Side-chain preferences of a minibinder against a bacterial Tram-like protein

An isoleucine near the end of a short helix stood out in the binding site on the target, a bacterial Tram-like protein. The site continued from that helix into the following loop, and a 92-residue minibinder lay across both, mainly using its first and third helices. The structures here were computed rather than measured, so every effect on binding should be read as a prediction.

Target sequence: MNQELSDILIKHGLVLKNTKFLDIHAFSKKKKLICIYGENTNKQCCLILFSFTKSKILLKESLDFEDIFQNISQTLDLNFQNYFIFHQALICSKAKEYLATKGIKNHAFM

Starting binder sequence: MTEEELIGIAKYLQRNVFLASEEEKERFLRKMRKKMKKKGADVSLKEVEDLIDIYLILFVEAHENGDYEKLRRDIEGNGPLKALAEVAKPEQ

A model of the two together, with the target as the first chain:
Amino acid sequence: MNQELSDILIKHGLVLKNTKFLDIHAFSKKKKLICIYGENTNKQCCLILFSFTKSKILLKESLDFEDIFQNISQTLDLNFQNYFIFHQALICSKAKEYLATKGIKNHAFM
Amino acid sequence: MTEEELIGIAKYLQRNVFLASEEEKERFLRKMRKKMKKKGADVSLKEVEDLIDIYLILFVEAHENGDYEKLRRDIEGNGPLKALAEVAKPEQ
């Protein structure tokens, strides 16, 4: 588990300090999600979802991910400077465009 | 060191320091300190942790700039950092 997450993060040049694992079940009924937050090397707060779902990510899933991020930020009363979704599945172009308009970065880790 | 080895070091350090429990992290830092001392770097546990931070910062810069040669030079120019990199190389 930590080895897979470390490999994904490092492959994309992302190092986090002071990481916390969040219980994602408090924010979503979706399966195969892991959520962490921490500080990058520029001391910016980052909120990260890892999705191990194999089904293609459509626009609805992007809306759900945004809701998850908003609910986490509100519940923790934290402002995150960076939002990331690392996903195993393919992502459709409309979903990718939607995330970009919301400042949410997405990366495939197949 | 190859680019693959430099990346492997970063993966190893990240998972054992920042993605590990406090107990696992402390055990890892003590292990690293011991190995580094055998390589001639007599550093405190705090210094081991600081060197890990330094390596990972330099790694992120190398990744962002596409310049792993600079990372190699920074390691070679810092004896304790070089010792850290050597003991953190994953066994194949």

Each mutant was made from the best design so far, called the incumbent, and compared with it. A mutation was carried forward only when its mutant became the new incumbent.

I7W enlarged binder Ile7, a helix 1 residue that only grazed target Ile10. Introduced into the starting design, it produced a predicted loss in binding. The mutant could not be placed on the target with confidence, so crowding by tryptophan remained only a possible explanation.

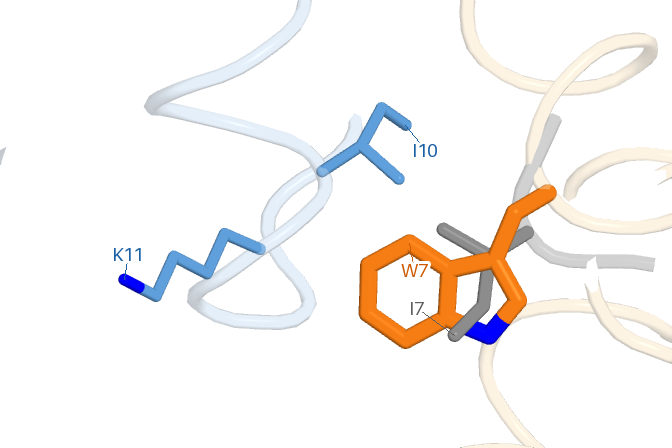
I7W beside target Ile10 and Lys11, with the old side chain in gray, the new one in orange and target residues in blue. Here and below, any dashes link polar atoms that lie close in one sampled model; the discussion ignores those that don't recur across predictions.

V60F replaced binder Val60, which sat on helix 3 against target Val15 and Thr41. Against the incumbent, the mutant lost on predicted affinity. No reliable bound arrangement emerged, perhaps because a phenyl ring needed more room than those loop residues allowed.

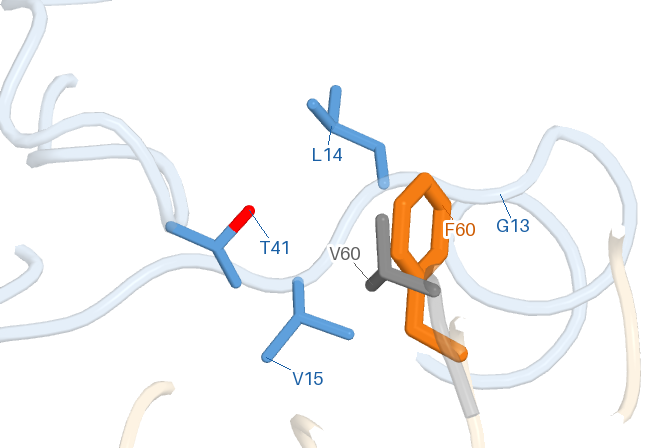
V60F with target Gly13, Leu14, Val15 and Thr41.

H63E put an acid in place of binder His63, a helix 3 residue resting on target His12 and Gly13. Following the mutation, the target was predicted to be bound worse than by the incumbent. The modelled complex was too uncertain to read, but a flexible, charged side chain may have been a poor substitute for a flat ring.

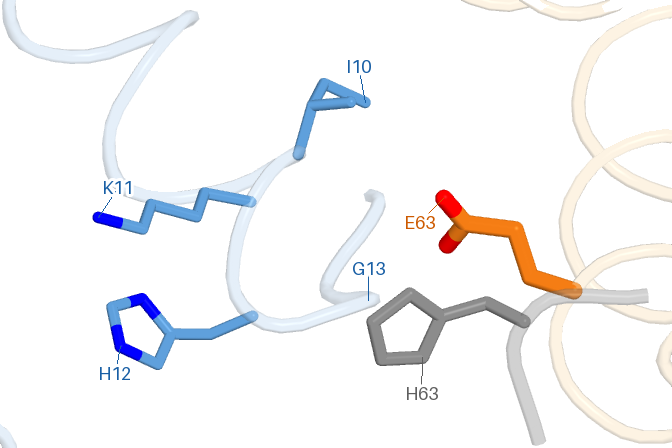
H63E with target Ile10, Lys11, His12 and Gly13.

R15Y changed binder Arg15, which leaned from helix 1 onto target Gln3. Assessed against the target, the mutant showed about the same computed affinity. Tyrosine touched target Asn2 as well as Gln3, so one large side chain apparently served as well as another at this polar end of the target helix.

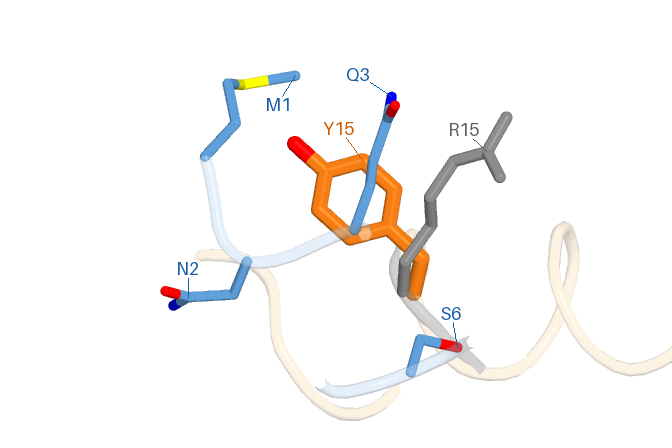
R15Y near target Asn2, Gln3 and Ser6.

D53Y removed the charge of binder Asp53, which formed a salt bridge from helix 3 to target Lys17. The mutant's predicted binding roughly paralleled the incumbent's. Tyrosine lay against the same lysine, while binder Phe18 lost contact with target Val15 and binder Ile57 with target Thr41. The new packing may have offset these losses, or the salt bridge may have been worth little.

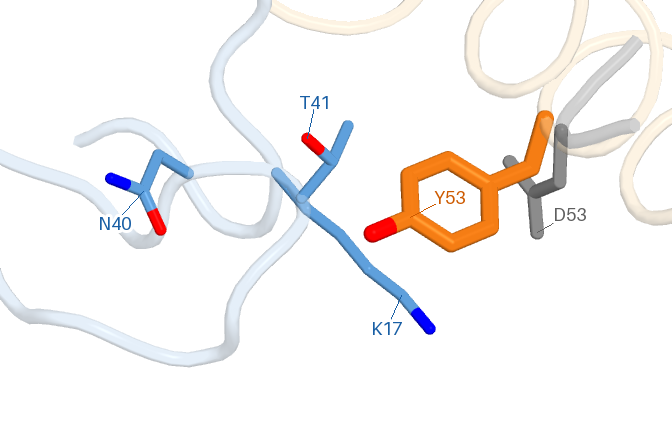
D53Y with target Lys17, Asn40 and Thr41.

A10Y placed a large ring at binder Ala10, whose methyl group on helix 1 met target Ile10. In the incumbent, it produced a large loss in predicted binding. No trustworthy complex was obtained. The two helices probably approached too closely here to admit tyrosine.

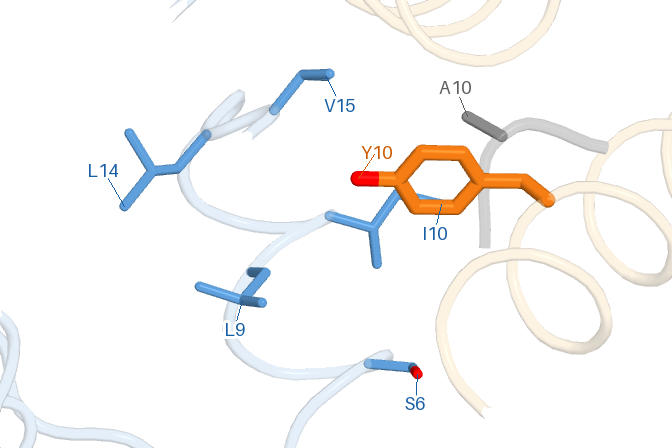
A10Y among target Ser6, Leu9, Ile10, Leu14 and Val15.

R15G stripped binder Arg15 of the side chain that had touched target Gln3. The mutant won on predicted affinity by a wide margin and became the incumbent. Gly15 made a backbone hydrogen bond to target Ser6, while binder Ile57 eased away from target Thr41. Since tyrosine had merely matched arginine, the likely benefit was that shedding bulk let the binder backbone settle against the target helix, enough to outweigh glycine's usual cost to helix stability.

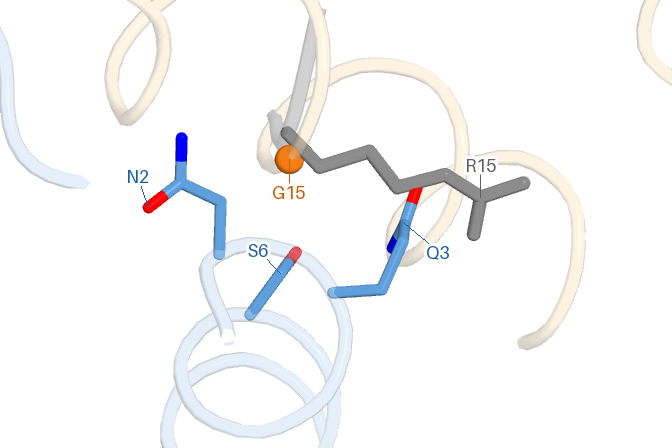
R15G near target Asn2, Gln3 and Ser6.

Y12I exchanged binder Tyr12, on helix 1 and only just in reach of target Gln3, for a branched aliphatic residue. After this mutation, the target was expected to be bound about as well as by the incumbent. Isoleucine made equally faint contact, suggesting that this side chain lay at the margin of the interface.

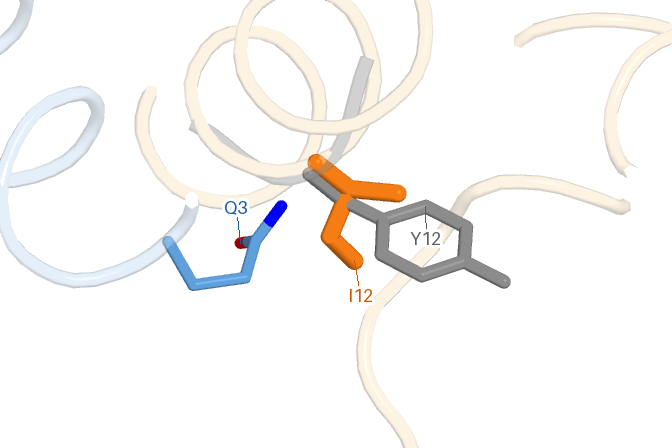
Y12I beside target Gln3.

L56Q introduced an amide at binder Leu56, which pressed from helix 3 against target Val15. The computed result was a large loss in affinity. Glutamine still reached that valine, so the cause was probably chemical: a polar amide gives up water on burial, and a valine side chain offers no hydrogen bond in return.

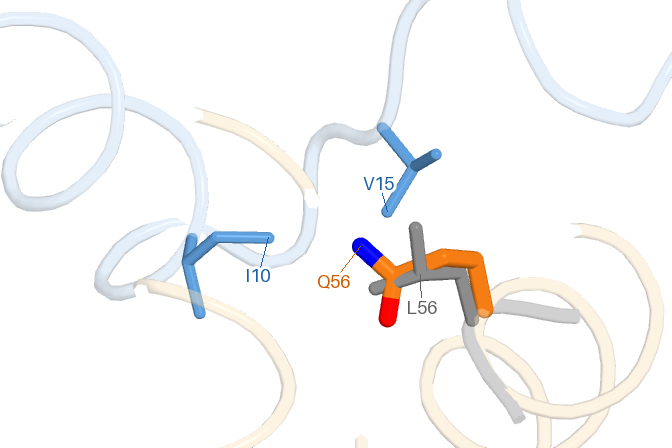
L56Q with target Ile10 and Val15.

H63F swapped the imidazole of binder His63, lying on target His12 and Gly13, for a phenyl ring. The mutant outperformed the incumbent in predicted binding and took its place. Phe63 kept those contacts and added target Lys11. Elsewhere, the binder's own Lys11 gained a salt bridge to target Asp7, and binder Gln14 left target Ile10. The larger, less polar ring plausibly covered the end of the target helix better.

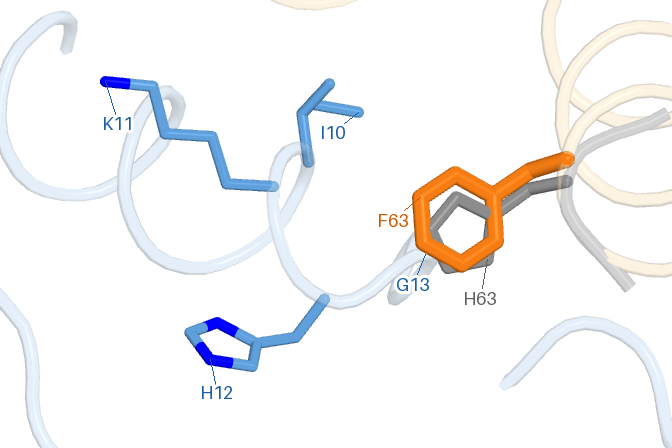
H63F with target Ile10, Lys11, His12 and Gly13.

V60N put a polar residue of similar size at binder Val60, against target Val15 and Thr41. Introduced into the incumbent, it caused a steep drop in modelled binding. Asparagine kept both contacts and even hydrogen-bonded to Thr41, but binder Phe18 came off target Val15, and the binder lost polar links to target Gln3 and Asp7. The added bond apparently could not repay the loss of a nonpolar partner for the target's valine.

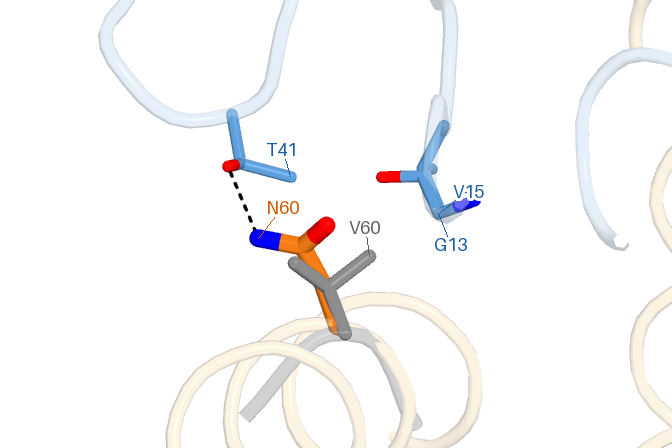
V60N with target Gly13, Val15 and Thr41.

I57V trimmed binder Ile57 on helix 3, which by then only brushed target Thr41. The mutant essentially tied with the incumbent on predicted affinity. Valine brushed the same threonine, consistent with a peripheral position. The salt bridge from binder Lys11 to target Asp7 disappeared without evident cost.

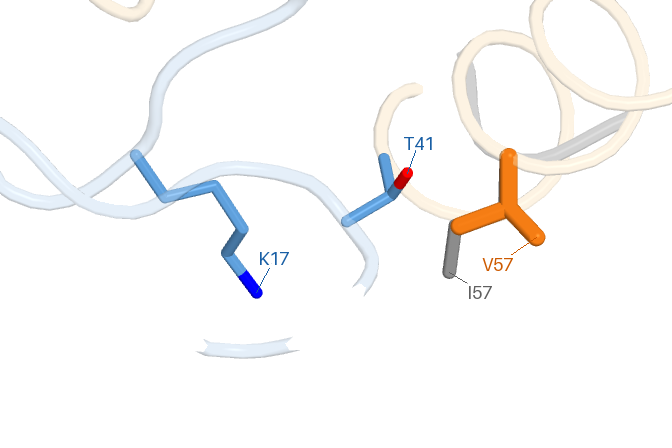
I57V near target Lys17 and Thr41.

F63N replaced binder Phe63, which spanned target Lys11, His12 and Gly13, with a small amide. Following the mutation, the target was predicted to be bound far worse than by the incumbent. Asparagine scarcely reached Gly13, and the binder's polar links to target Gln3 and Asp7 were lost too. Together with the glutamate mutant, this suggested that the position needed a broad ring face.

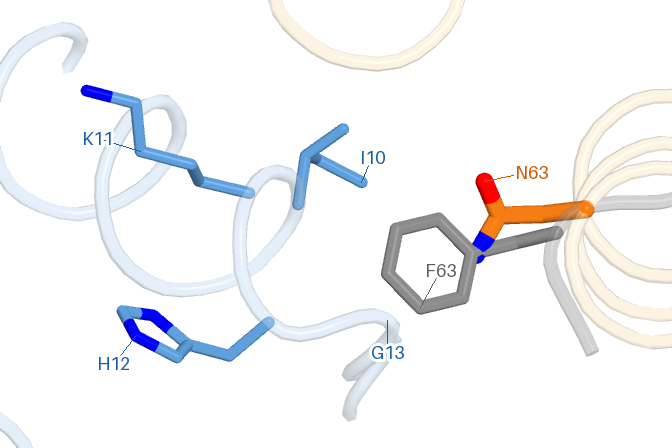
F63N with target Ile10, Lys11, His12 and Gly13.

K11N shortened binder Lys11 on helix 1, which lay against target Asp7, paired with its charge and made a backbone hydrogen bond to target Ser6. Evaluated against the target, the mutant showed a loss in computed affinity. Asparagine kept the backbone bond and traded the salt bridge for hydrogen bonds to Ser6 and the Asp7 backbone. However, binder Tyr12 and Gly15 lost their backbone bonds to target Gln3 and Ser6, respectively. That disturbance may have mattered more than the salt bridge, which I57V had shed harmlessly.

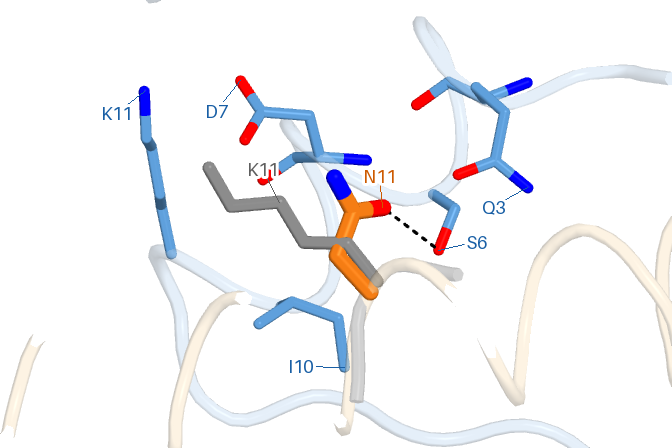
K11N with target Gln3, Ser6, Asp7 and Ile10.

V60M lengthened binder Val60, next to target Val15 and Thr41, while keeping it nonpolar. The mutant's predicted binding fell far short of the incumbent's. Methionine held those contacts and reached target Gly13, but binder Phe18 lost target Val15, and the polar contacts of helix 1 were rearranged. Hydrophobicity alone seemed insufficient, with the longer chain probably nudging the binder out of position.

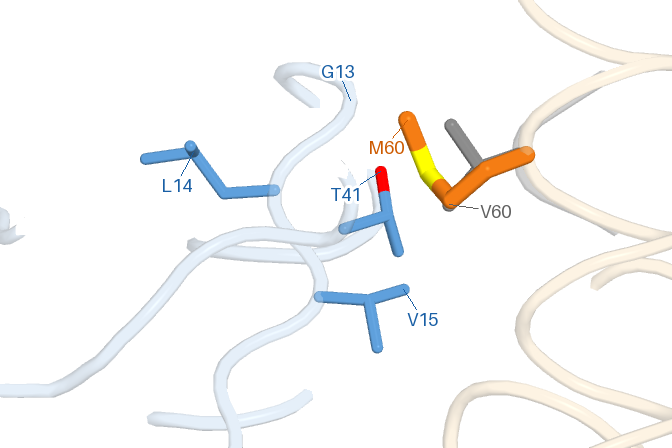
V60M with target Gly13, Leu14, Val15 and Thr41.

Y12Q altered binder Tyr12, which in this incumbent made a backbone hydrogen bond to target Gln3. The mutation produced no appreciable change in predicted binding. Glutamine preserved the bond, although the salt bridge from binder Lys11 to target Asp7 lapsed again. As with isoleucine, the identity of this side chain appeared to matter little.

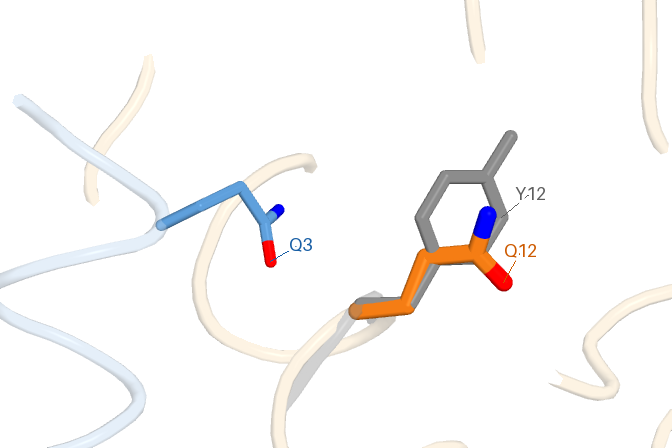
Y12Q beside target Gln3.

F18Y added a hydroxyl to binder Phe18 on helix 1, which lay along target Val15, Leu16 and Lys17 and made a backbone hydrogen bond to target Thr19. Against the incumbent, the mutant won on predicted affinity, and the mutation was carried forward. Tyrosine made the same contacts, which therefore did not explain the gain.

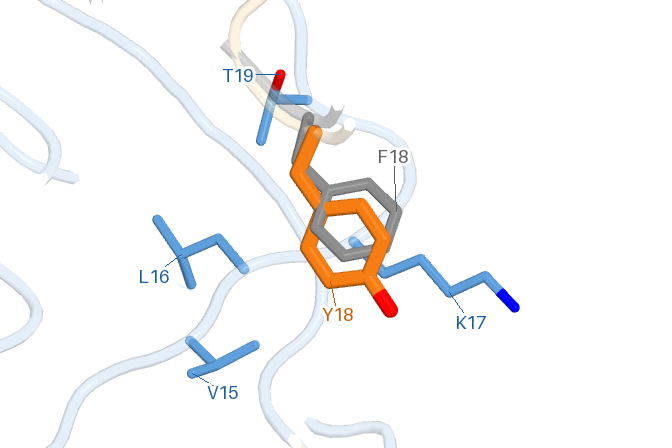
F18Y with target Val15, Leu16, Lys17 and Thr19.

V60Y set a phenol ring where binder Val60 met target Val15 and Thr41. With this mutation, the target was expected to be bound far worse than by the incumbent. Tyrosine retained only Thr41, and binder Gln14 gave up a hydrogen bond to target Ser6 while moving onto target Ile10. Like phenylalanine and methionine, it was probably too large for the space.

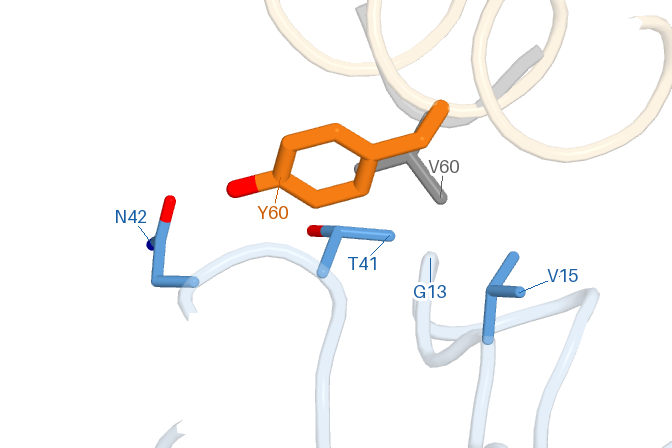
V60Y with target Gly13, Val15, Thr41 and Asn42.

F59A cut binder Phe59, which reached from helix 3 to target Ile10, back to a methyl group. The modelled result was a large loss in affinity. Alanine made no lasting contact with the target, and binder Phe63 moved onto Ile10, abandoning target Lys11, His12 and Gly13. Phe59 therefore seemed both to cover the isoleucine and to keep the neighbouring ring in place.

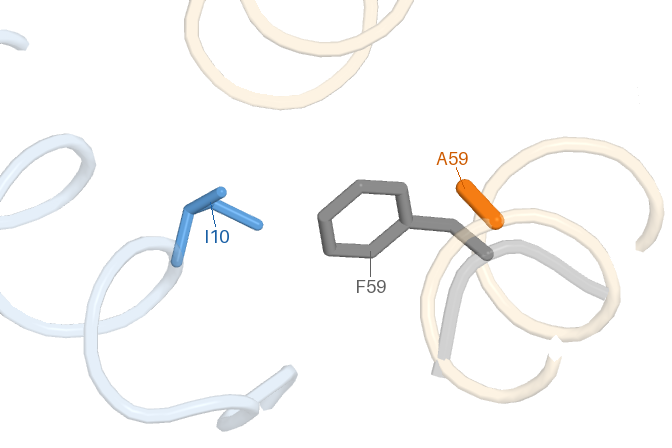
F59A beside target Ile10.

The best design overall was R15G/F18Y/H63F. It was predicted to bind far better than the starting design, and its interface was modelled with confidence.

Final binder sequence: MTEEELIGIAKYLQGNVYLASEEEKERFLRKMRKKMKKKGADVSLKEVEDLIDIYLILFVEAFENGDYEKLRRDIEGNGPLKALAEVAKPEQ

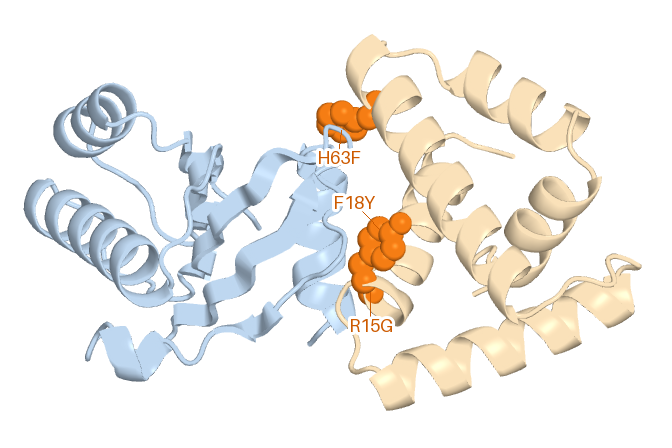
The whole final complex, with the target in pale blue, the binder in pale orange and the side chains changed by R15G/F18Y/H63F as orange spheres.

Taken together, the predictions favored a binder that covered target Ile10 and Val15 with closely fitted nonpolar side chains. On binder helix 3, that meant Phe59 over the isoleucine and Leu56 and Val60 against the valine, with position 60 accepting none of the larger or more polar residues tried. Aromatic rings suited the flanks: phenylalanine did best at binder position 63, over the end of the target helix, and tyrosine did better than phenylalanine at position 18, along the target loop.

On binder helix 1, the predictions favored small residues facing the target helix, with alanine at 10 and glycine at 15, and preferred lysine to asparagine at 11. Backbone hydrogen bonds to target Ser6 accompanied that arrangement. Binder Gln14 and Leu19 also made extensive contact but were never varied, while positions 12, 53 and 57 tolerated the mutations tried. The changes to avoid in the binder were added bulk at 7, 10 or 60, an amide at 56 or 60, and removal of the ring at 59 or 63.